Interviewer: Which surface does the binder cover? The target is Entamoeba nuclear transport factor 2: MSQEQLIQFATQFVNVFYNAFDTNKANLANFFQQMSTLTFETSTVQGQQAVLEKIQSLPFSSTKHVVSVIDAQQIPSNGVTMVLIKVIGKLSIDNENPHLFTETFVLAQNNGNWFVLNDIMRLADI

The starting minibinder is: SLEELKREIAALKTVEERKEMLQKAKDAGMSREDLVKGQQFIVKISAGTITINDIFDLVMIAQSD

Backbone model:
């Protein structure tokens, strides 16, 4: 995969992910599998259902992600590509002033199917 | 330029923006096969059935000229 393809893949993934998060969190179910791990602030959960339940249980009436920076690296794993993605942006919760956030994704493949292996999200306001 | 195209693709966030880009691609003579794939992608986003494989496949099409 070329560097251009890598950045476009990461960018489109991030845009689709946040559009689903901000409009209908149930649509994120397709992105996670049983081995997926989410850390949201201080809470870590594992498994597709646990991840979706965590996201859906967040006490947010509305959210809007505005992405500022996307970085991506290709990680080789037993001849199968994984993709590391770092996002920096601003997150508005309940139409309030935006918070600075960072989020890290690892995309992996299971039998040729891409999924989010790891997701680490942190509000980074100062 | 390539950098301009990258910025345009990276800016696509909504279904409406993707529909507009697909119309521009149709007007620019994109193949019928690729237009069908682009439309299916939009439908899957709206229906909530989009997968990361769909995203990968769309990116590979856009880069495969």
């Amino acid at each position: 995969m070329s560097q251009e393809q890598l950045i476009q893949f990461a960018t489109q993934f991030v845009n689709v992910f946040y559009n689903a998060f901000d409009t209908n969190k149930a649509n994120l179910a397709n992105f996670f599998q049983q081995m997926s791990t989410l850390t949201f602030e201080t809470s870590t959960v594992q498994g597709q259902q646990a991840v979706l339940e965590k996201i859906q249980s967040l006490p947010f009436s509305s959210t809007k992600h505005v992405v500022s920076v996307i970085d991506a690296q290709q990680i080789p794993s037993n001849g199968v590509t994984m993709v590391l993605i770092k996002v920096i942006g601003k997150l508005s919760i309940d139409n309030e002033n935006p918070h600075l956030f960072t989020e890290t994704f690892v995309l992996a493949q299971n039998n040729g199917n891409w999924f989010v292996l790891n997701d680490i999200m942190r509000l980074a306001d100062i | 330029s390539l950098e301009e195209l990258k910025r345009e693709i990276a800016a696509l966030k909504t279904v409406e923006e993707r529909k507009e880009m697909l119309q521009k691609a149709k007007d620019a003579g994109m193949s019928r096969e690729d237009l069908v794939k682009g439309q299916q992608f939009i439908v899957k986003i709206s229906a909530g059935t989009i997968t990361i494989n769909d995203i990968f496949d769309l990116v590979m099409i856009a880069q495969s000229d």

Designer: It covers a hydrophobic patch formed by the target's helical Phe9, Phe13, Val16 and Phe31 and strand residues Trp114 and Phe115, bordered by polar Glu4, Gln5, Gln8 and Gln12. The binder's fourth helix makes most of the contacts. All structures and binding outcomes here are computational predictions, not measurements.

Interviewer: What happens with binder substitutions Lys13→Asp, in a loop, and Phe56→Ser, in the fourth helix?

Designer: The candidate ranks lower than the parent sequence. Lys13 only grazes the target, whereas aspartate makes a backbone hydrogen bond to target Asn19 and a salt bridge with target Lys64. Phe56 lies against target Met1, Phe9 and Trp114, and serine keeps only Phe9. Neither substitution can be blamed separately.

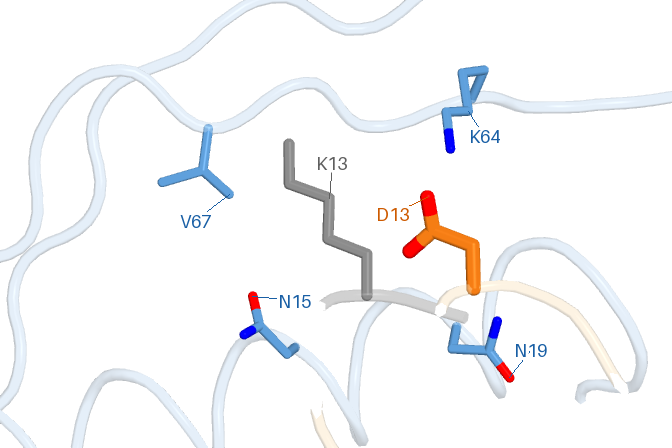
Lys13→Asp near target Asn15, Asn19, Lys64 and Val67, with the old side chain gray, the new one orange and target residues blue. In every panel, a dashed line is a polar contact in that particular model; the text counts only contacts that most of the models share.

Interviewer: And Phe56→Gly alone?

Designer: That is expected to reduce affinity. Glycine hardly reaches target Phe9, and binder Val59 and Met60 lose contact with target Gln12 and Gln5, respectively. Lost packing and glycine's poor helix propensity may both contribute.

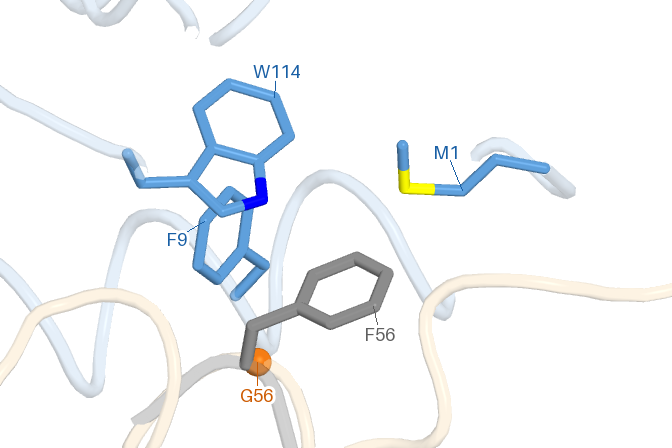
Phe56→Gly beside target Met1, Phe9 and Trp114.

Interviewer: What about Gln39→Phe, in the third helix?

Designer: It ranks far higher and becomes the parent sequence. Glutamine has no stable contact, while the ring rests against target Gln12. The binder repositions, its Arg32 pairing with target Glu4 and its Gln63 reaching target Gln8, though contacts with target Asn30 and Leu107 disappear. The benefit probably involves both the ring and the new pose.

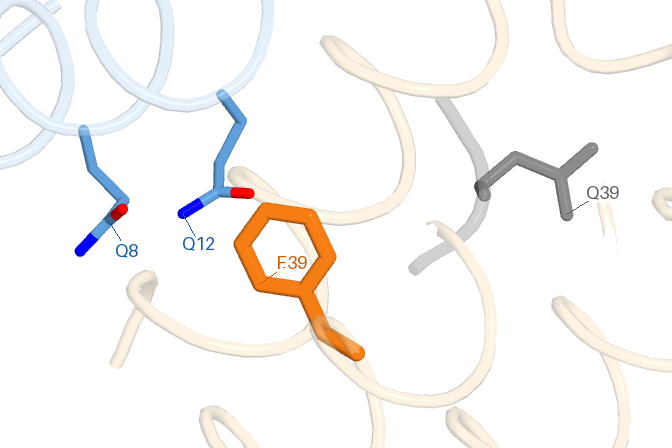
Gln39→Phe near target Gln8 and Gln12, with the old binder overlaid on the new pose.

Interviewer: How do Val43→Gly, in the third helix, and Asn53→Leu, in the fourth, fare?

Designer: Together they are predicted to impair binding. Val43 only brushes the target, as does glycine. Asn53 hydrogen-bonds to target Asn113 and the backbone of Gly112 and Trp114, whereas leucine merely leans on Trp114. Those lost bonds are a plausible cause, but glycine could also weaken its helix.

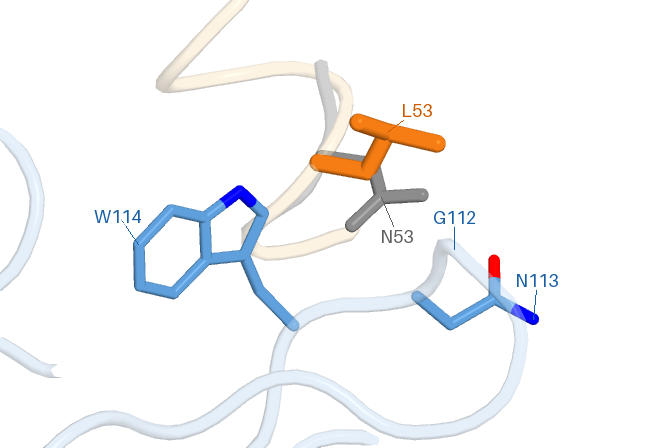
Asn53→Leu beside target Gly112, Asn113 and Trp114.

Interviewer: What does Phe39→Asn do?

Designer: It ranks far lower. Asparagine loses the contact with target Gln12, the pose moves, and the Glu4 salt bridge and binder Gln63's contact with Gln8 vanish. This largely reverses the ring's effects, suggesting that a polar amide cannot hold that arrangement.

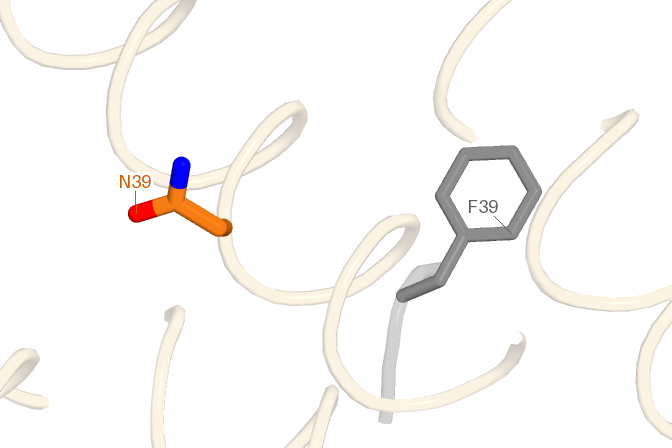
Phe39→Asn, with the old binder overlaid on the new pose and no target residue close enough to draw.

Interviewer: And Ile55→His, in the fourth helix?

Designer: It is expected to reduce affinity sharply. Isoleucine sits against target Phe9, Gln12 and Val16. With histidine there is no reliable pose, so I can only infer that a polar ring suits this largely hydrophobic spot poorly.

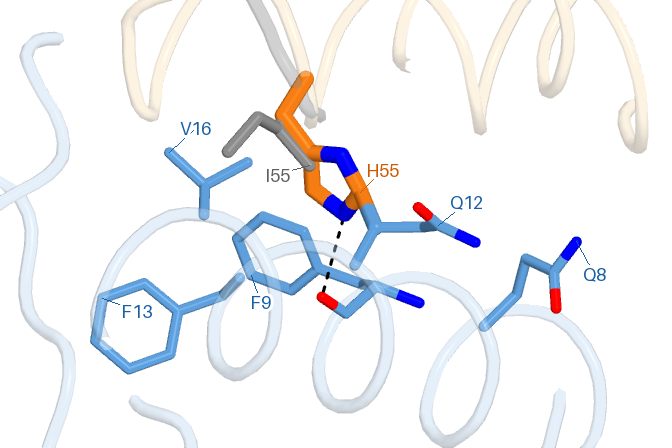
Ile55→His among target Gln8, Phe9, Gln12, Phe13 and Val16.

Interviewer: What about Ile50→Leu, in the loop before that helix?

Designer: The candidate ranks far lower. Both side chains touch target Val16, so the contacts don't explain the drop. Isoleucine's branching near the backbone might help shape the loop.

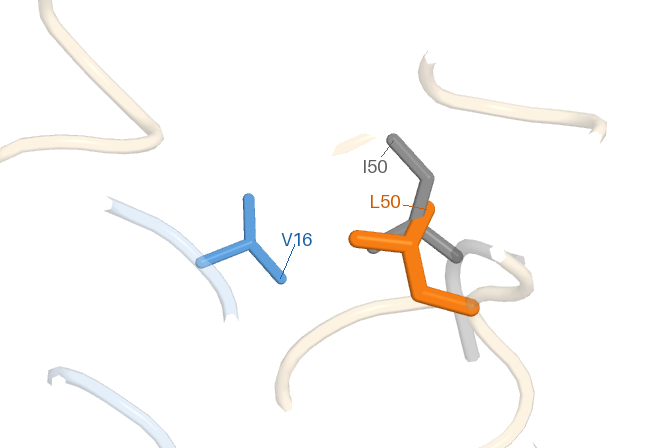
Ile50→Leu beside target Val16.

Interviewer: How about Ile52→Val with Phe56→Leu, both in the fourth helix?

Designer: The pair is predicted to impair binding severely. Ile52 nestles among target Phe9, Phe13, Phe31, Trp114 and Phe115, while Phe56 covers Phe9 and Trp114. The candidate cannot be placed with confidence. Smaller side chains may underfill the aromatic patch, though their separate effects are unknown.

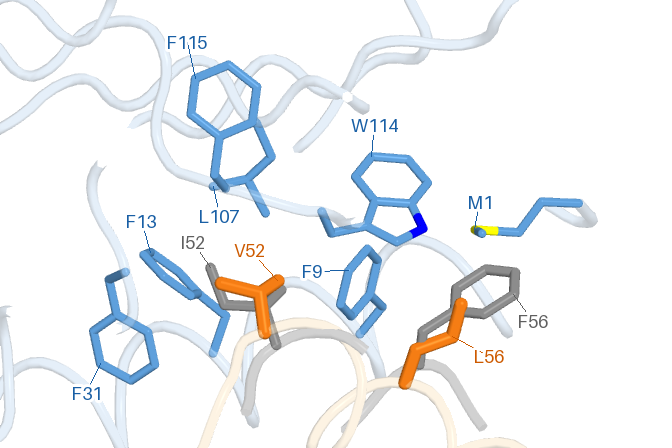
Ile52→Val and Phe56→Leu near target Phe9, Phe13, Phe31, Trp114 and Phe115.

Interviewer: And Val59→Lys, further along that helix?

Designer: It ranks much lower. Lysine keeps valine's contacts with target Gln5, Gln8 and Phe9 and adds Met1. However, the binder shifts, gaining contacts elsewhere but losing the Glu4 salt bridge and Phe39's contact with target Gln12. A long, charged side chain seems hard to accommodate in the parent pose.

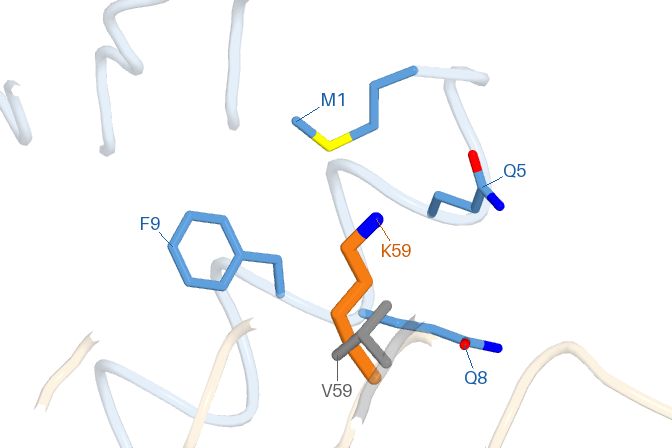
Val59→Lys near target Met1, Gln5, Gln8 and Phe9.

Interviewer: What comes of Phe39→Pro with Ala47→Pro, in the nearby loop?

Designer: They are expected to reduce affinity greatly. Ring packing at 39 gives way to backbone hydrogen bonds with target Gln12 and Asn15, and position 47 loses its faint contact with target Asn19 and Asn27. Losing the ring may matter again, and either proline could distort the backbone.

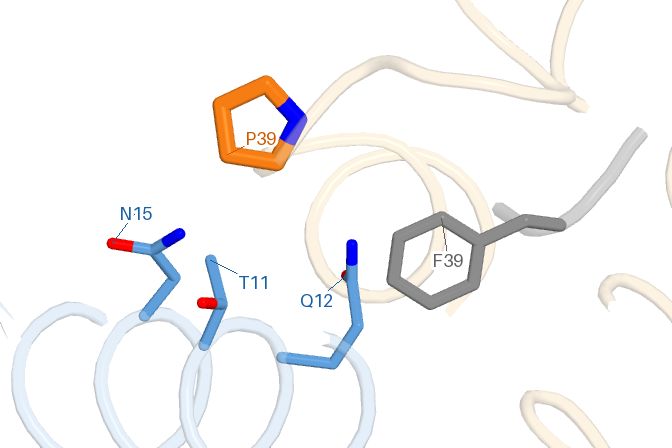
Phe39→Pro near target Thr11, Gln12 and Asn15, with the old binder overlaid on the new pose.

Interviewer: What about Arg32→Lys, in the third helix, with Thr49→Asn, in the loop?

Designer: This candidate ranks higher, and both substitutions enter the parent sequence. Arginine's salt bridge with target Glu4 is not retained by lysine in this model, and neither residue at 49 holds a contact. The contacts leave the gain unexplained, and neither substitution can take sole credit.

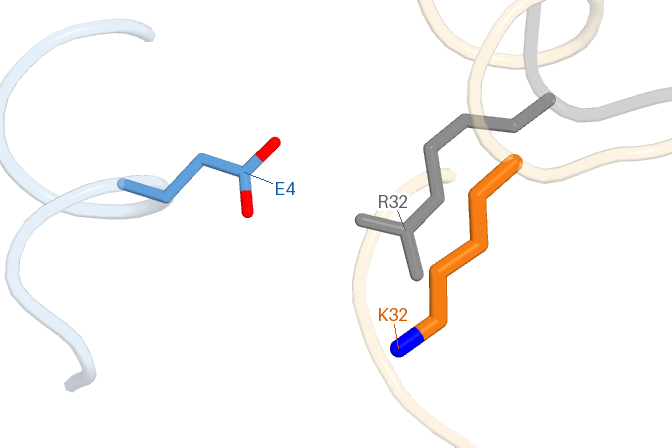
Arg32→Lys near target Glu4.

Interviewer: And Gln63→Met, at the end of the fourth helix?

Designer: It is predicted to improve binding and is carried forward. Both residues lie against target Glu4, Gln5 and Gln8, with a backbone hydrogen bond to Gln5. Methionine may fit their nonpolar stems better, without an amide that must shed water.

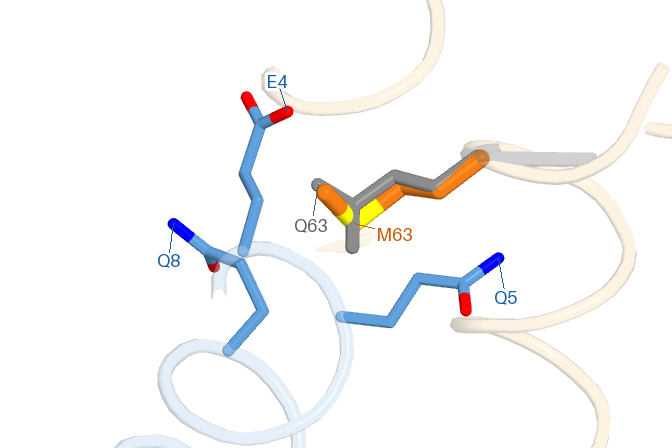
Gln63→Met beside target Glu4, Gln5 and Gln8.

Interviewer: What does Phe56→Ser do alone, in this parent sequence?

Designer: It ranks about the same and is not adopted. Serine keeps target Phe9 but loses Met1 and Trp114. Binder Val59 and Met60 also lose contacts, while Ile55 gains target Phe13. The ring therefore looks dispensable here, although the earlier losses at 56 arose in other sequence contexts.

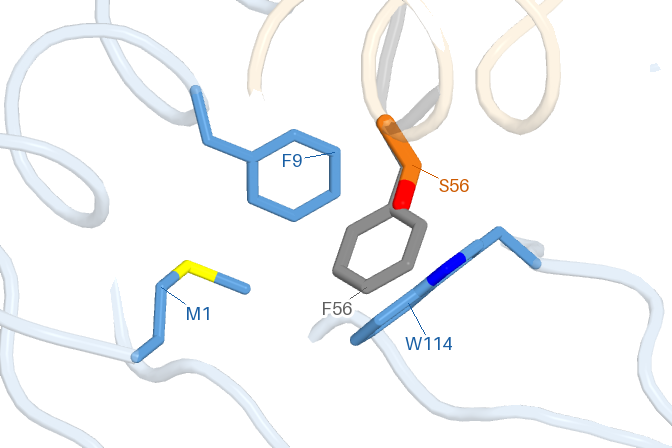
Phe56→Ser beside target Met1, Phe9 and Trp114.

Interviewer: How does Ile55→Arg fare?

Designer: It is predicted to impair binding greatly. Arginine hydrogen-bonds to target Gln12 and still touches Val16, but gives up Phe9. Binder Gln40, Val43 and Ile50 lose contacts too. Together with histidine, this suggests that the position needs compact hydrophobic packing.

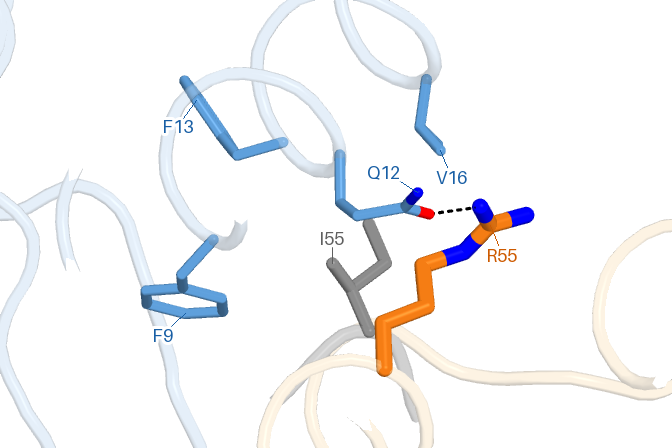
Ile55→Arg among target Phe9, Gln12, Phe13 and Val16.

Interviewer: And Gln40→Glu, in the third helix, with Thr51→Ser, in the loop?

Designer: Expected affinity is essentially unchanged, so the parent sequence stays. Glutamate preserves glutamine's hydrogen bond to target Gln8, and neither residue at 51 engages the target. Binder Asn53 loses its bond to target Gly112, apparently at little cost.

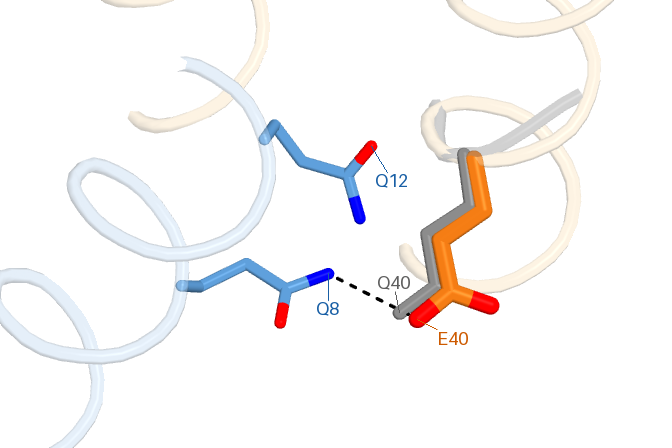
Gln40→Glu near target Gln8 and Gln12.

Interviewer: What about Asn53→Asp?

Designer: It ranks level with the parent sequence and is not kept. Aspartate retains hydrogen bonds to target Asn113 and the Trp114 backbone, losing the one to Gly112 while adding packing against Trp114. Similar size and hydrogen-bonding ability probably make it acceptable.

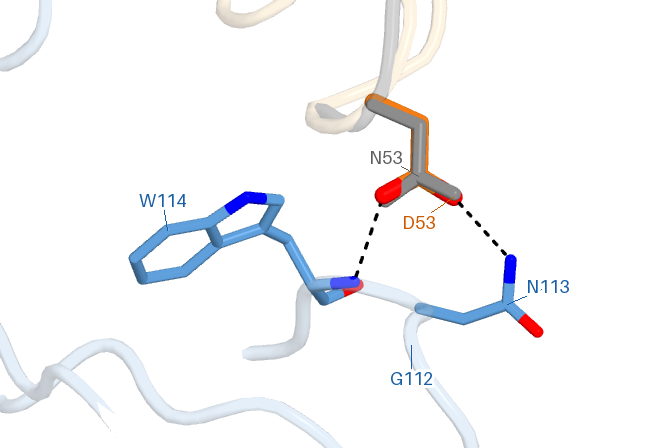
Asn53→Asp beside target Gly112, Asn113 and Trp114.

Interviewer: Which design ranks highest overall?

Designer: The one carrying Arg32→Lys, Gln39→Phe, Thr49→Asn and Gln63→Met: SLEELKREIAALKTVEERKEMLQKAKDAGMSKEDLVKGFQFIVKISAGNITINDIFDLVMIAMSD

It ranks far above the start, with a confidently predicted interface. In this final model binder Lys32 does form a salt bridge with target Glu4, so that contact varies between predictions.

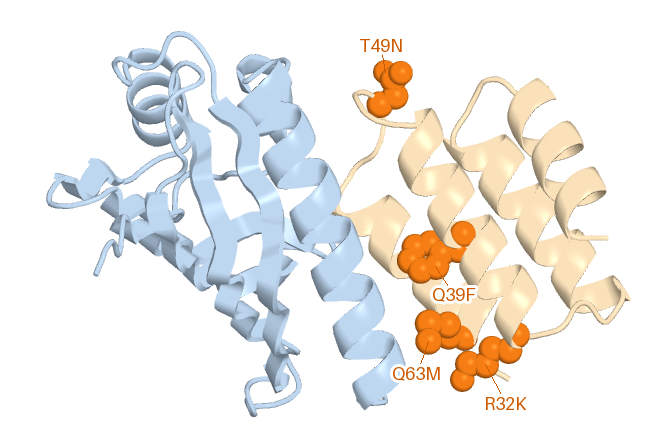
The final complex, with the target pale blue, the binder pale orange and side chains differing from the start as orange spheres.

Interviewer: What does this target want from a binder?

Designer: The predictions favor a hydrophobic core: binder Ile52 in the aromatic patch, Ile55 against target Phe9 and Val16, Ile50 on Val16, and compact Val59 beside Phe9. Around it, they favor phenylalanine at 39 against target Gln12, methionine at 63 along Glu4, Gln5 and Gln8, and asparagine or aspartate at 53, bonding to the target's strand. Position 56 tolerates serine in the improved sequence.

They disfavor histidine or arginine at 55, lysine at 59, leucine at 50, glycine at 56, losing the ring at 39, and shrinking 52 and 56 together. New polar contacts do not appear to compensate for disturbed packing.